# Mutating a nanobody against ribosomal protein uL14

The target is large ribosomal subunit protein uL14 from Methanococcus maripaludis.

Target sequence: MKGLGSNIVRSLPNGARLVCADNTGAKELEVIAVKNYVGTVRRLPAGGVGHMVFVSVKKGTPEMRKQVLPAIIIRQKKEYRRADGTRVKFEDNAAVIVTPEGTPKGSEIKGPVSKEAAERWPGVSRLAKIIH

Starting nanobody: QVQLVETGGGLVQPGGSLRLSCTASGFISDDDVMTWYRQAPGKQRELVAVIRGRDGKTNYTDSVRGRFTISRDNTKNMVYLQMNSLKPEDTAVYYCNVIGNKSWGQGTQVTVSS

Here is the predicted structure of the unmutated complex.
């Protein structure tokens, strides 16, 4: 079941702000929907690297603003552990805008892409310049 | 995997209304996020509306905000899209889905023409 082997700390709930790391014209995103993988009433749904979320575009070009779009989280600030014991964190919380199938809408991704996102999403992997 | 069946499409004049329905089979939690997408000829499928399962909050892409309303009936495993003040630009095949589901239904055709 857990073929990726990473223990992602899901730190990005509804309302979280993400940097848009692609060249679509979007600059800042707000998480508006995340799949709830845990049914406990004490925990709100949250996303992490490699997860697809739905976002609204809060800053960017006029044609991008106020759109609701799927996005894949490629970096997160909250540290998490990989199966080999390595601990990973990134300098920001970032995502790229995708089609529902996970294909990036932009042609370029800025900055590193987490290994978890690249492994799960081939389209993201193909555009990634650096995979951590 | 969840199987989706969309119904309620048809031919309508500009300014008209339609109500789309979506029946989901398989495992759907009350917490699941349900969506409507549309795909016009020659275009990529675009997300139109989202409804969160936990608090029922909705979000819409700007081109439909104020005209379309997504709703769900958890007791019937149904999702709806009420489309008012339809425009020719709304012509597309409409699909529902649940977050994380990779299977698509056949969709339901909506055609708005004068």
């Amino acid at each position: 079941m857990k073929g990726l082997g990473s223990n992602i700390v899901r730190s990005l709930p509804n309302g979280a702000r993400l940097v848009c790391a692609d060249n679509t014209g979007a600059k800042e995103l707000e998480v508006i929907a995340v799949k709830n993988y845990v049914g406990t009433v004490r925990r709100l749904p949250a996303g992490g690297v490699g997860h697809m979320v739905f976002v609204s575009v809060k800053k960017g070009t006029p044609e991008m603003r106020k759109q609701v779009l799927p996005a894949i989280i490629i970096r997160q600030k909250k540290e998490y552990r990989r199966a080999d014991g390595t601990r990973v964190k990134f300098e920001d919380n970032a995502a790229v805008i995708v089609t529902p199938e996970g294909t990036p809408k932009g042609s370029e991704i800025k900055g590193p892409v987490s290994k978890e996102a690249a492994e799960r999403w081939p389209g993201v992997s193909r555009l990634a310049k650096i995979i951590h | 995997q969840v199987q989706l069946v969309e119904t309620g499409g048809g031919l309508v004049q500009p300014g008209g209304s339609l109500r789309l329905s979506c029946t989901a089979s398989g495992f759907i939690s009350d917490d699941d996020v349900m969506t409507w997408y549309r795909q016009a000829p020659g275009k990529q499928r675009e997300l139109v509306a989202v409804i969160r399962g936990r608090d029922g909050k909705t979000n819409y892409t700007d081109s439909v905000r104020g005209r379309f309303t997504i709703s769900r009936d958890n007791t019937k495993n149904m999702v709806y899209l009420q489309m008012n003040s339809l425009k020719p630009e709304d012509t597309a095949v409409y699909y529902c889905n649940v977050i994380g589901n990779k299977s698509w239904g056949q969709g339901t055709q909506v055609t708005v023409s004068s």

Every structure and binding effect here is calculated, with nothing measured. Numbering is sequential along each chain, without an antibody scheme.

The binder sits across the target's strands, with V33, T35, L47, V50 and I99 surrounding target F54. Its CDR1 and CDR2 reach target N14, I32, N36 and P45. In the framework, Y37 and W104 rest on target P100, R45 forms a salt bridge with target E101, and D62 and R65 meet target K66. Each step mutates the best design so far.

## Step 1: V to I at position 33

Binder V33, in CDR1, lies against target A33 and F54. In silico, isoleucine should lower affinity sharply. No reliable binding arrangement emerges, perhaps because the extra carbon crowds a snug site. V33 stays.

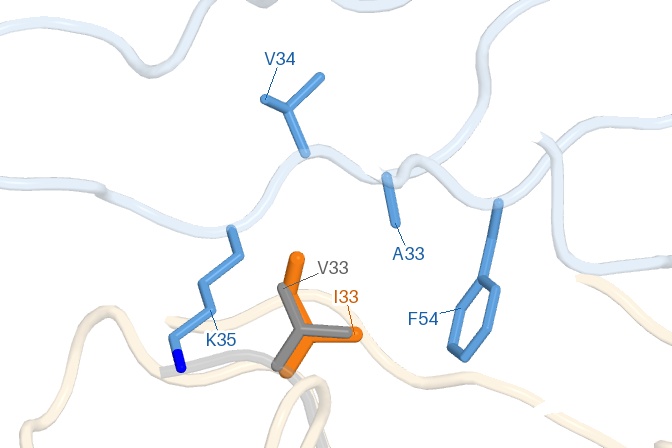
V to I at binder position 33 near target A33 and F54, with the old side chain gray, the new one orange and target residues blue. Each close-up shows one of several predicted models, with close polar atoms joined by dashes; the text goes by what most predictions agree on, which may be fewer bonds.

## Step 2: D to W at position 32

Binder D32, in CDR1, only grazes target K35. Tryptophan, placed in the best design so far, shifts predicted binding very unfavorably. The complex becomes uncertain; the bulky ring or the lost charge beside a lysine could be responsible. D32 stays.

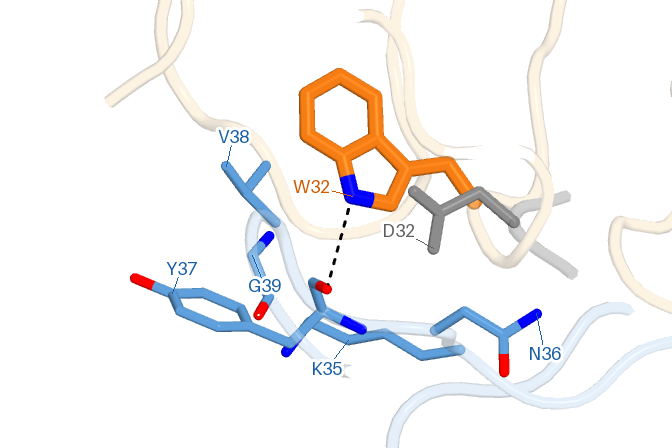
D to W at binder position 32, with target K35 and N36.

## Step 3: D to H at position 31, R to E at position 54

Binder D31 touches and hydrogen-bonds to target N36, while R54 in CDR2 leans on target P45. Introduced together, the mutations improve predicted binding.

H31 still lies against N36, and E54 keeps the P45 contact while adding a hydrogen bond to target N14. This step cannot separate their contributions. Both carry forward.

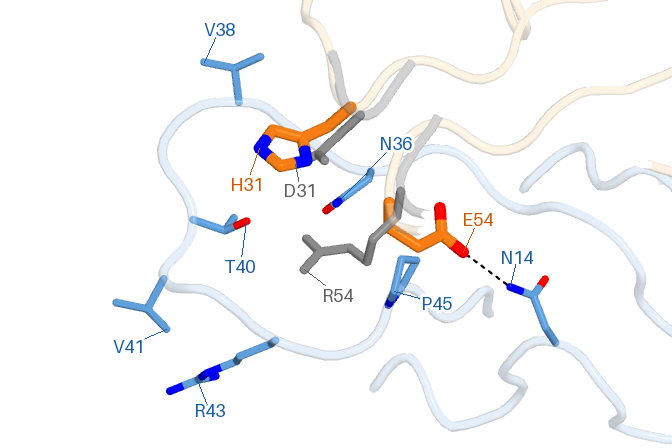
D to H at binder position 31 and R to E at 54, with target N14, N36 and P45.

## Step 4: I to V at position 99

Binder I99, in CDR3, contacts target V34, K35 and F54. Looked at valine here. Predicted call: greatly reduces binding. The binder finds no dependable placement, and the shorter side chain may leave this site underfilled. I99 stays.

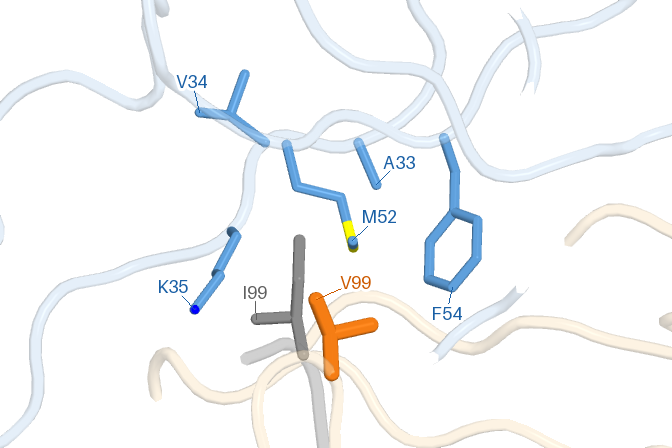
I to V at binder position 99, with target V34, K35 and F54.

## Step 5: R to D at position 52

Binder R52, in CDR2, lies along target N14 and A33 and hydrogen-bonds to the backbone of target I32. Note on aspartate: predicted binding goes far down. No trustworthy complex forms. A short acid probably cannot replace arginine's reach and hydrogen-bond donors, so R52 stays.

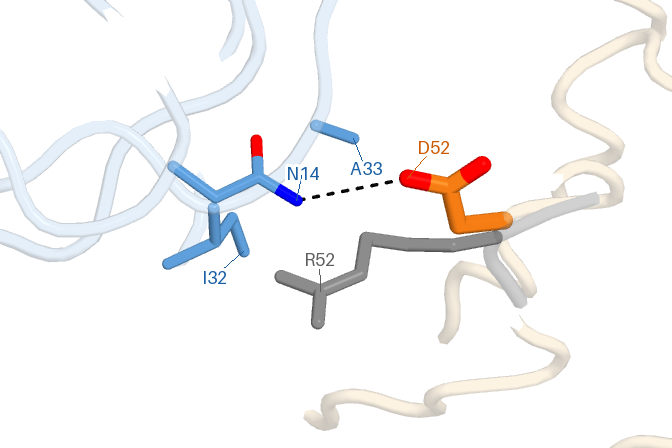
R to D at binder position 52, with target N14, I32 and A33.

## Step 6: R to K at position 52

Lysine keeps the charge of R52, which bonds to the target's I32 backbone. After this mutation, predicted affinity is much lower. The binder's placement is unresolved, suggesting that charge cannot stand in for arginine's flat guanidinium group. The mutation is dropped.

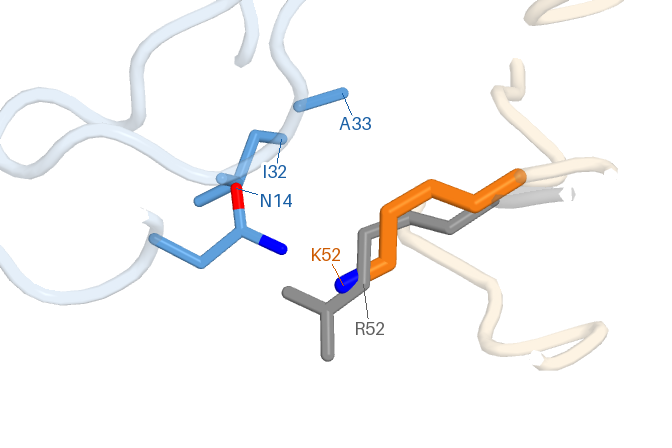
R to K at binder position 52, with target N14, I32 and A33.

## Step 7: E to A at position 54

Binder E54 bonds to target N14 and touches P45. In silico, alanine should lower affinity. It makes no lasting target contact, though that alone does not establish the cause. E54 stays.

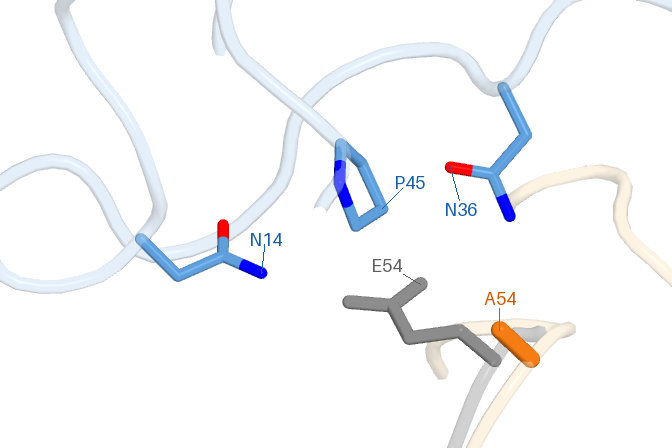
E to A at binder position 54, with target N14 and P45.

## Step 8: R to V at position 52

Binder R52 spans target N14, I32 and A33. Valine shifts computed binding strongly for the worse. No convincing complex results, plausibly because valine is short and has no side-chain donor. R52 stays.

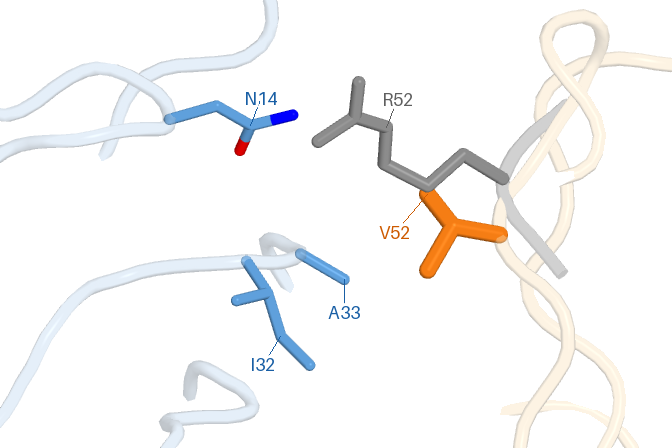
R to V at binder position 52, with target N14, I32 and A33.

## Step 9: N to F at position 59

Binder N59, in CDR2, rests against target I32. When introduced into this binder, phenylalanine improves predicted binding.

F59 touches the same residue, and an aromatic ring likely suits that aliphatic side chain better than an amide does. The gain comes despite a lost backbone hydrogen bond between binder D62 and target K66. F59 carries forward.

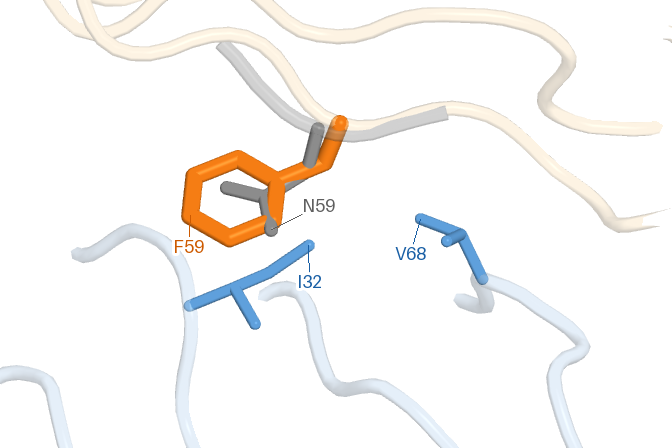
N to F at binder position 59, with target I32 and V68.

## Step 10: I to M at position 99

Binder I99 sits against target V34, K35 and F54. Looked at methionine here. Predicted call: enhances binding.

M99 keeps those contacts and also reaches target A33 and V53, so a longer, flexible, nonpolar chain seems to fill the site better. Elsewhere, binder T61 gains a hydrogen bond to the target's V68 backbone, and the D62 bond to target K66 returns. M99 carries forward.

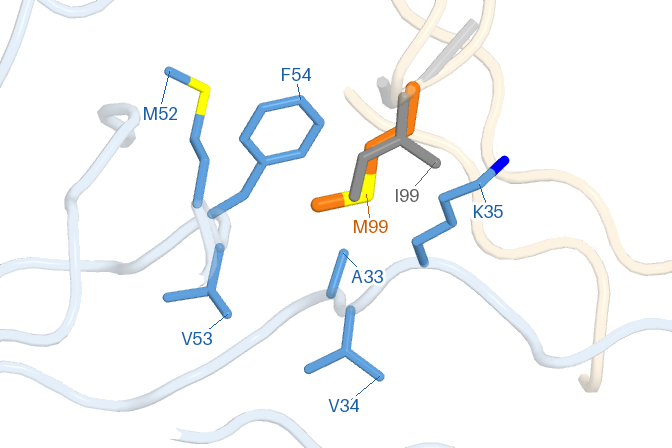
I to M at binder position 99, with target A33, V34, K35, V53 and F54.

## Step 11: R to Y at position 52

Binder R52 touches target N14 and A33 and bonds to the I32 backbone. Note on tyrosine: predicted binding goes down steeply.

Y52 keeps the backbone bond and the A33 contact, but the binder shifts. Its L47 leaves target L69 and P70, and its E54 loses target N14. New contacts, binder F59 with target V68 and binder W104 with target E101, do not compensate. The rigid ring may fit only by displacing the binder. R52 stays.

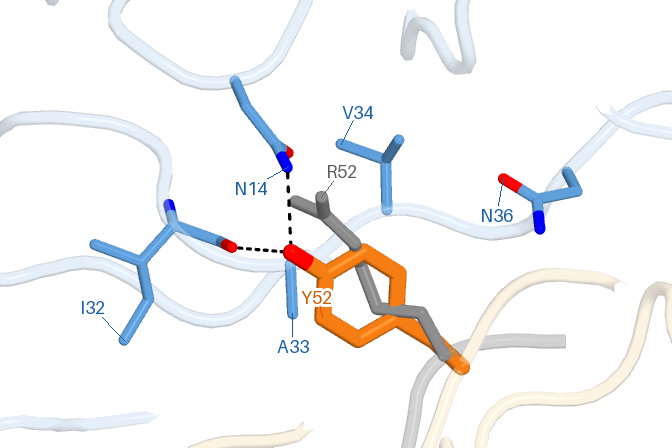
R to Y at binder position 52, with the old binder laid onto the new pose, near target N14, I32 and A33.

## Step 12: R to D at position 52, E to N at position 54

Binder R52 bonds to the target's I32 backbone, and E54 to target N14. After both mutations, predicted affinity is lower.

D52 takes over the N14 bond, N54 merely brushes target N36 and P45, and binder T61 loses its bond to target V68. Losing arginine is a likely cause, given step 5, but the effects are not separated here. Neither mutation is kept.

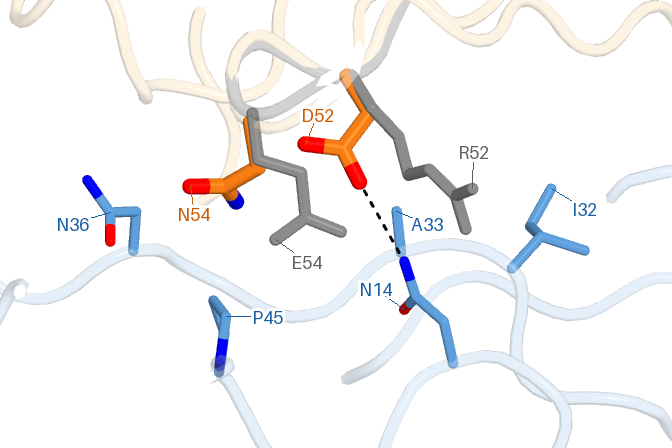
R to D at binder position 52 and E to N at 54, with target N14, I32, N36 and P45.

## Step 13: M to V at position 99

Binder M99 contacts target A33, V34, K35, V53 and F54. In silico, valine should lower affinity greatly.

V99 reaches only K35 and F54. Binder V33 and V50 also come away from target F54, and the T61 bond disappears. A short residue here apparently loosens the surrounding hydrophobic cluster. M99 stays.

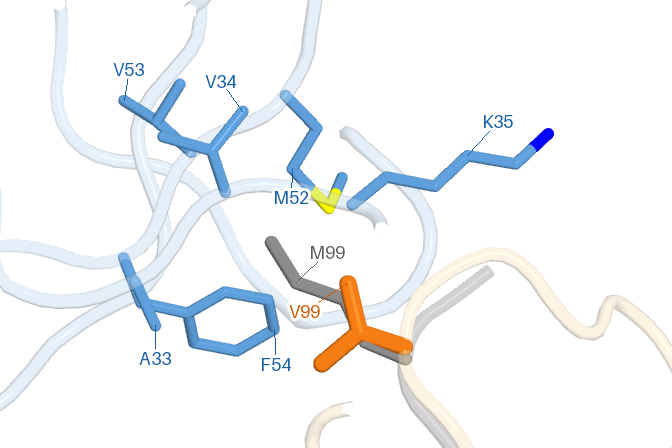
M to V at binder position 99, with target A33, V34, K35, V53 and F54.

## Step 14: R to T at position 52

Binder R52 extends to target N14, I32 and A33. Threonine, placed in the best design so far, shifts predicted binding unfavorably. It just skims I32 and A33, and its hydroxyl is probably too close to the binder's main chain to make the backbone bond. R52 stays.

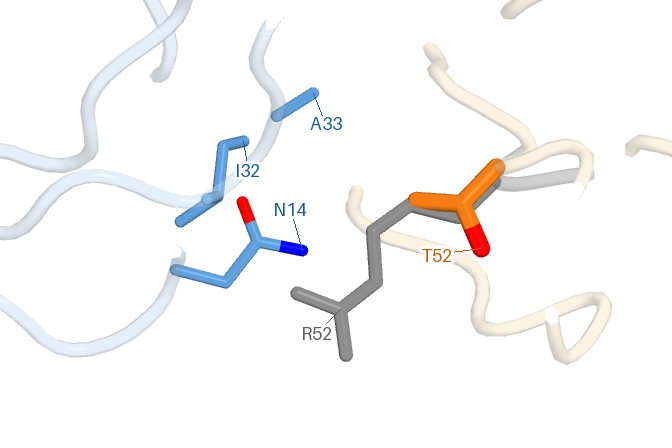
R to T at binder position 52, with target N14, I32 and A33.

## Step 15: E to G at position 54

Binder E54 engages target N14 and P45. Glycine has essentially no effect on predicted binding.

G54 holds no stable target contact, so glutamate's contacts appear dispensable. They do not explain why alanine fares worse, though glycine's backbone freedom might. E54 is retained.

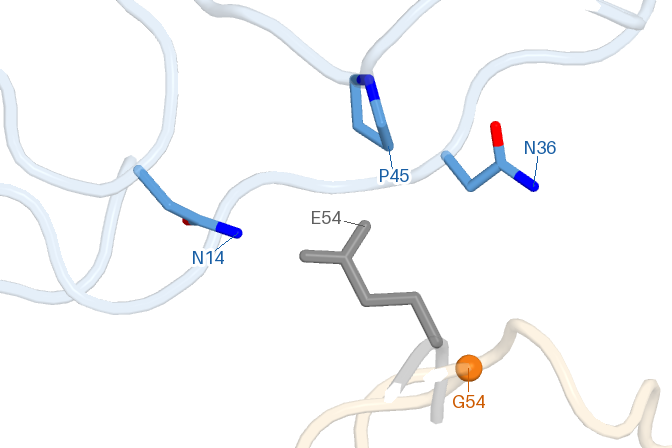
E to G at binder position 54, with target N14 and P45.

## Step 16: M to Q at position 99

Binder M99 fills the site bordered by target A33, V34, K35, V53 and F54. Looked at glutamine here. Predicted call: reduces binding.

Q99 hydrogen-bonds to the backbones of target K35 and M52 but loses A33 and V53, and the binder's T61 bond goes too. At similar length, the new bonds probably fail to repay the cost of burying an amide. M99 stays.

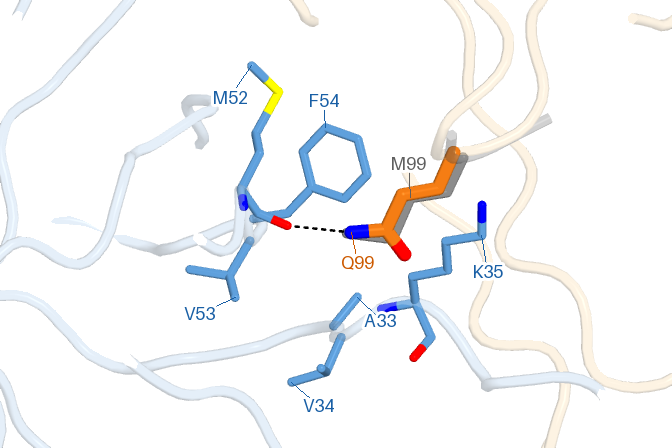
M to Q at binder position 99, with target K35, M52, V53 and F54.

## Step 17: R to F at position 52, E to Q at position 54

Binder R52 and E54 hydrogen-bond to target I32 and N14, respectively. Note on this pair: predicted binding goes far down.

F52 lies against target I32 and A33 without a hydrogen bond, and Q54 has no persistent contact. Binder L47 loses target L69 and P70, and the T61 bond breaks, although M99 gains target M52 and W104 bonds to target E101. The resemblance to step 11 suggests trouble with a ring at 52, without isolating it. Both are dropped.

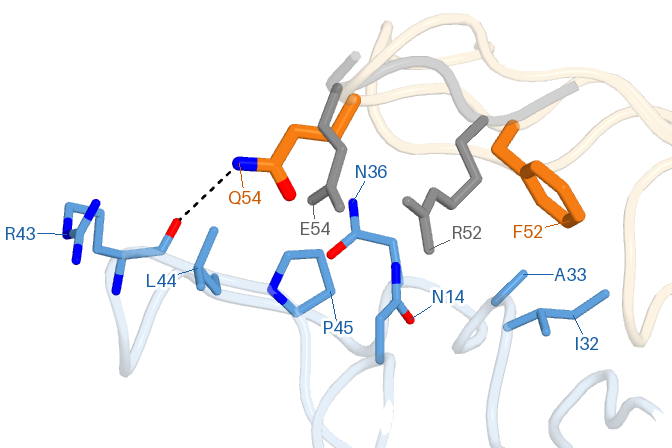
R to F at binder position 52 and E to Q at 54, with target N14, I32, A33 and P45.

## Step 18: E to R at position 54

This mutation restores the starting arginine where E54 meets target N14 and P45. Afterward, predicted affinity is about the same.

R54 only grazes target R43. The tolerated charge reversal hints that H31 mattered more in step 3, though the rest of the binder has since changed. E54 is retained.

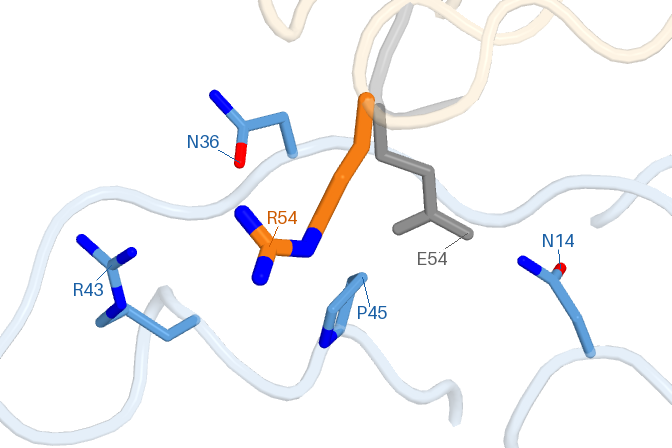
E to R at binder position 54, with target N14, R43 and P45.

## The resulting design

The best design overall, from step 10, carries H31, E54, F59 and M99. It is predicted to bind far better than the start, with a confidently modelled interface.

Final sequence: QVQLVETGGGLVQPGGSLRLSCTASGFISDHDVMTWYRQAPGKQRELVAVIRGEDGKTFYTDSVRGRFTISRDNTKNMVYLQMNSLKPEDTAVYYCNVMGNKSWGQGTQVTVSS

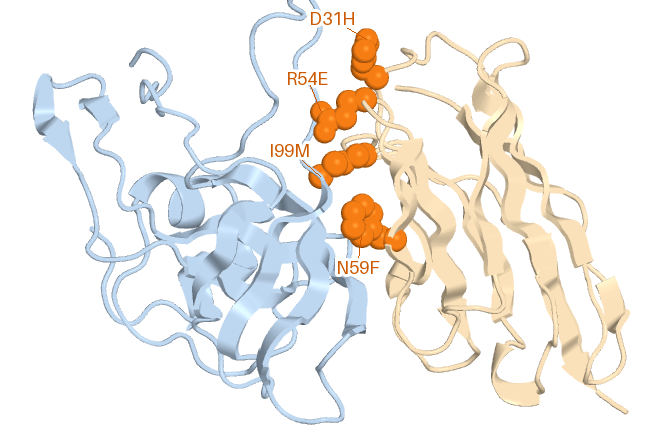
The whole final complex, with the target pale blue, the binder pale orange and side chains that differ from the start as orange spheres.

## What this target wants

The predictions favor a close hydrophobic fit around target F54, with valine at binder position 33 and a long, flexible, nonpolar methionine at 99. They favor arginine at 52, reaching the target's I32 backbone, and phenylalanine at 59 against that residue's side chain. Histidine at 31 sits by target N36 but is never tested alone. Position 54 accepts glutamate, glycine or arginine about equally.

Binder T35, L47 and V50 on target F54, Y37 and W104 on target P100, and the R45 salt bridge to target E101 complete the core modelled contacts, though none is mutated here.

The predictions argue against every tested replacement of R52, even lysine, and against valine or glutamine at 99, isoleucine at 33, tryptophan at 32 and alanine at 54.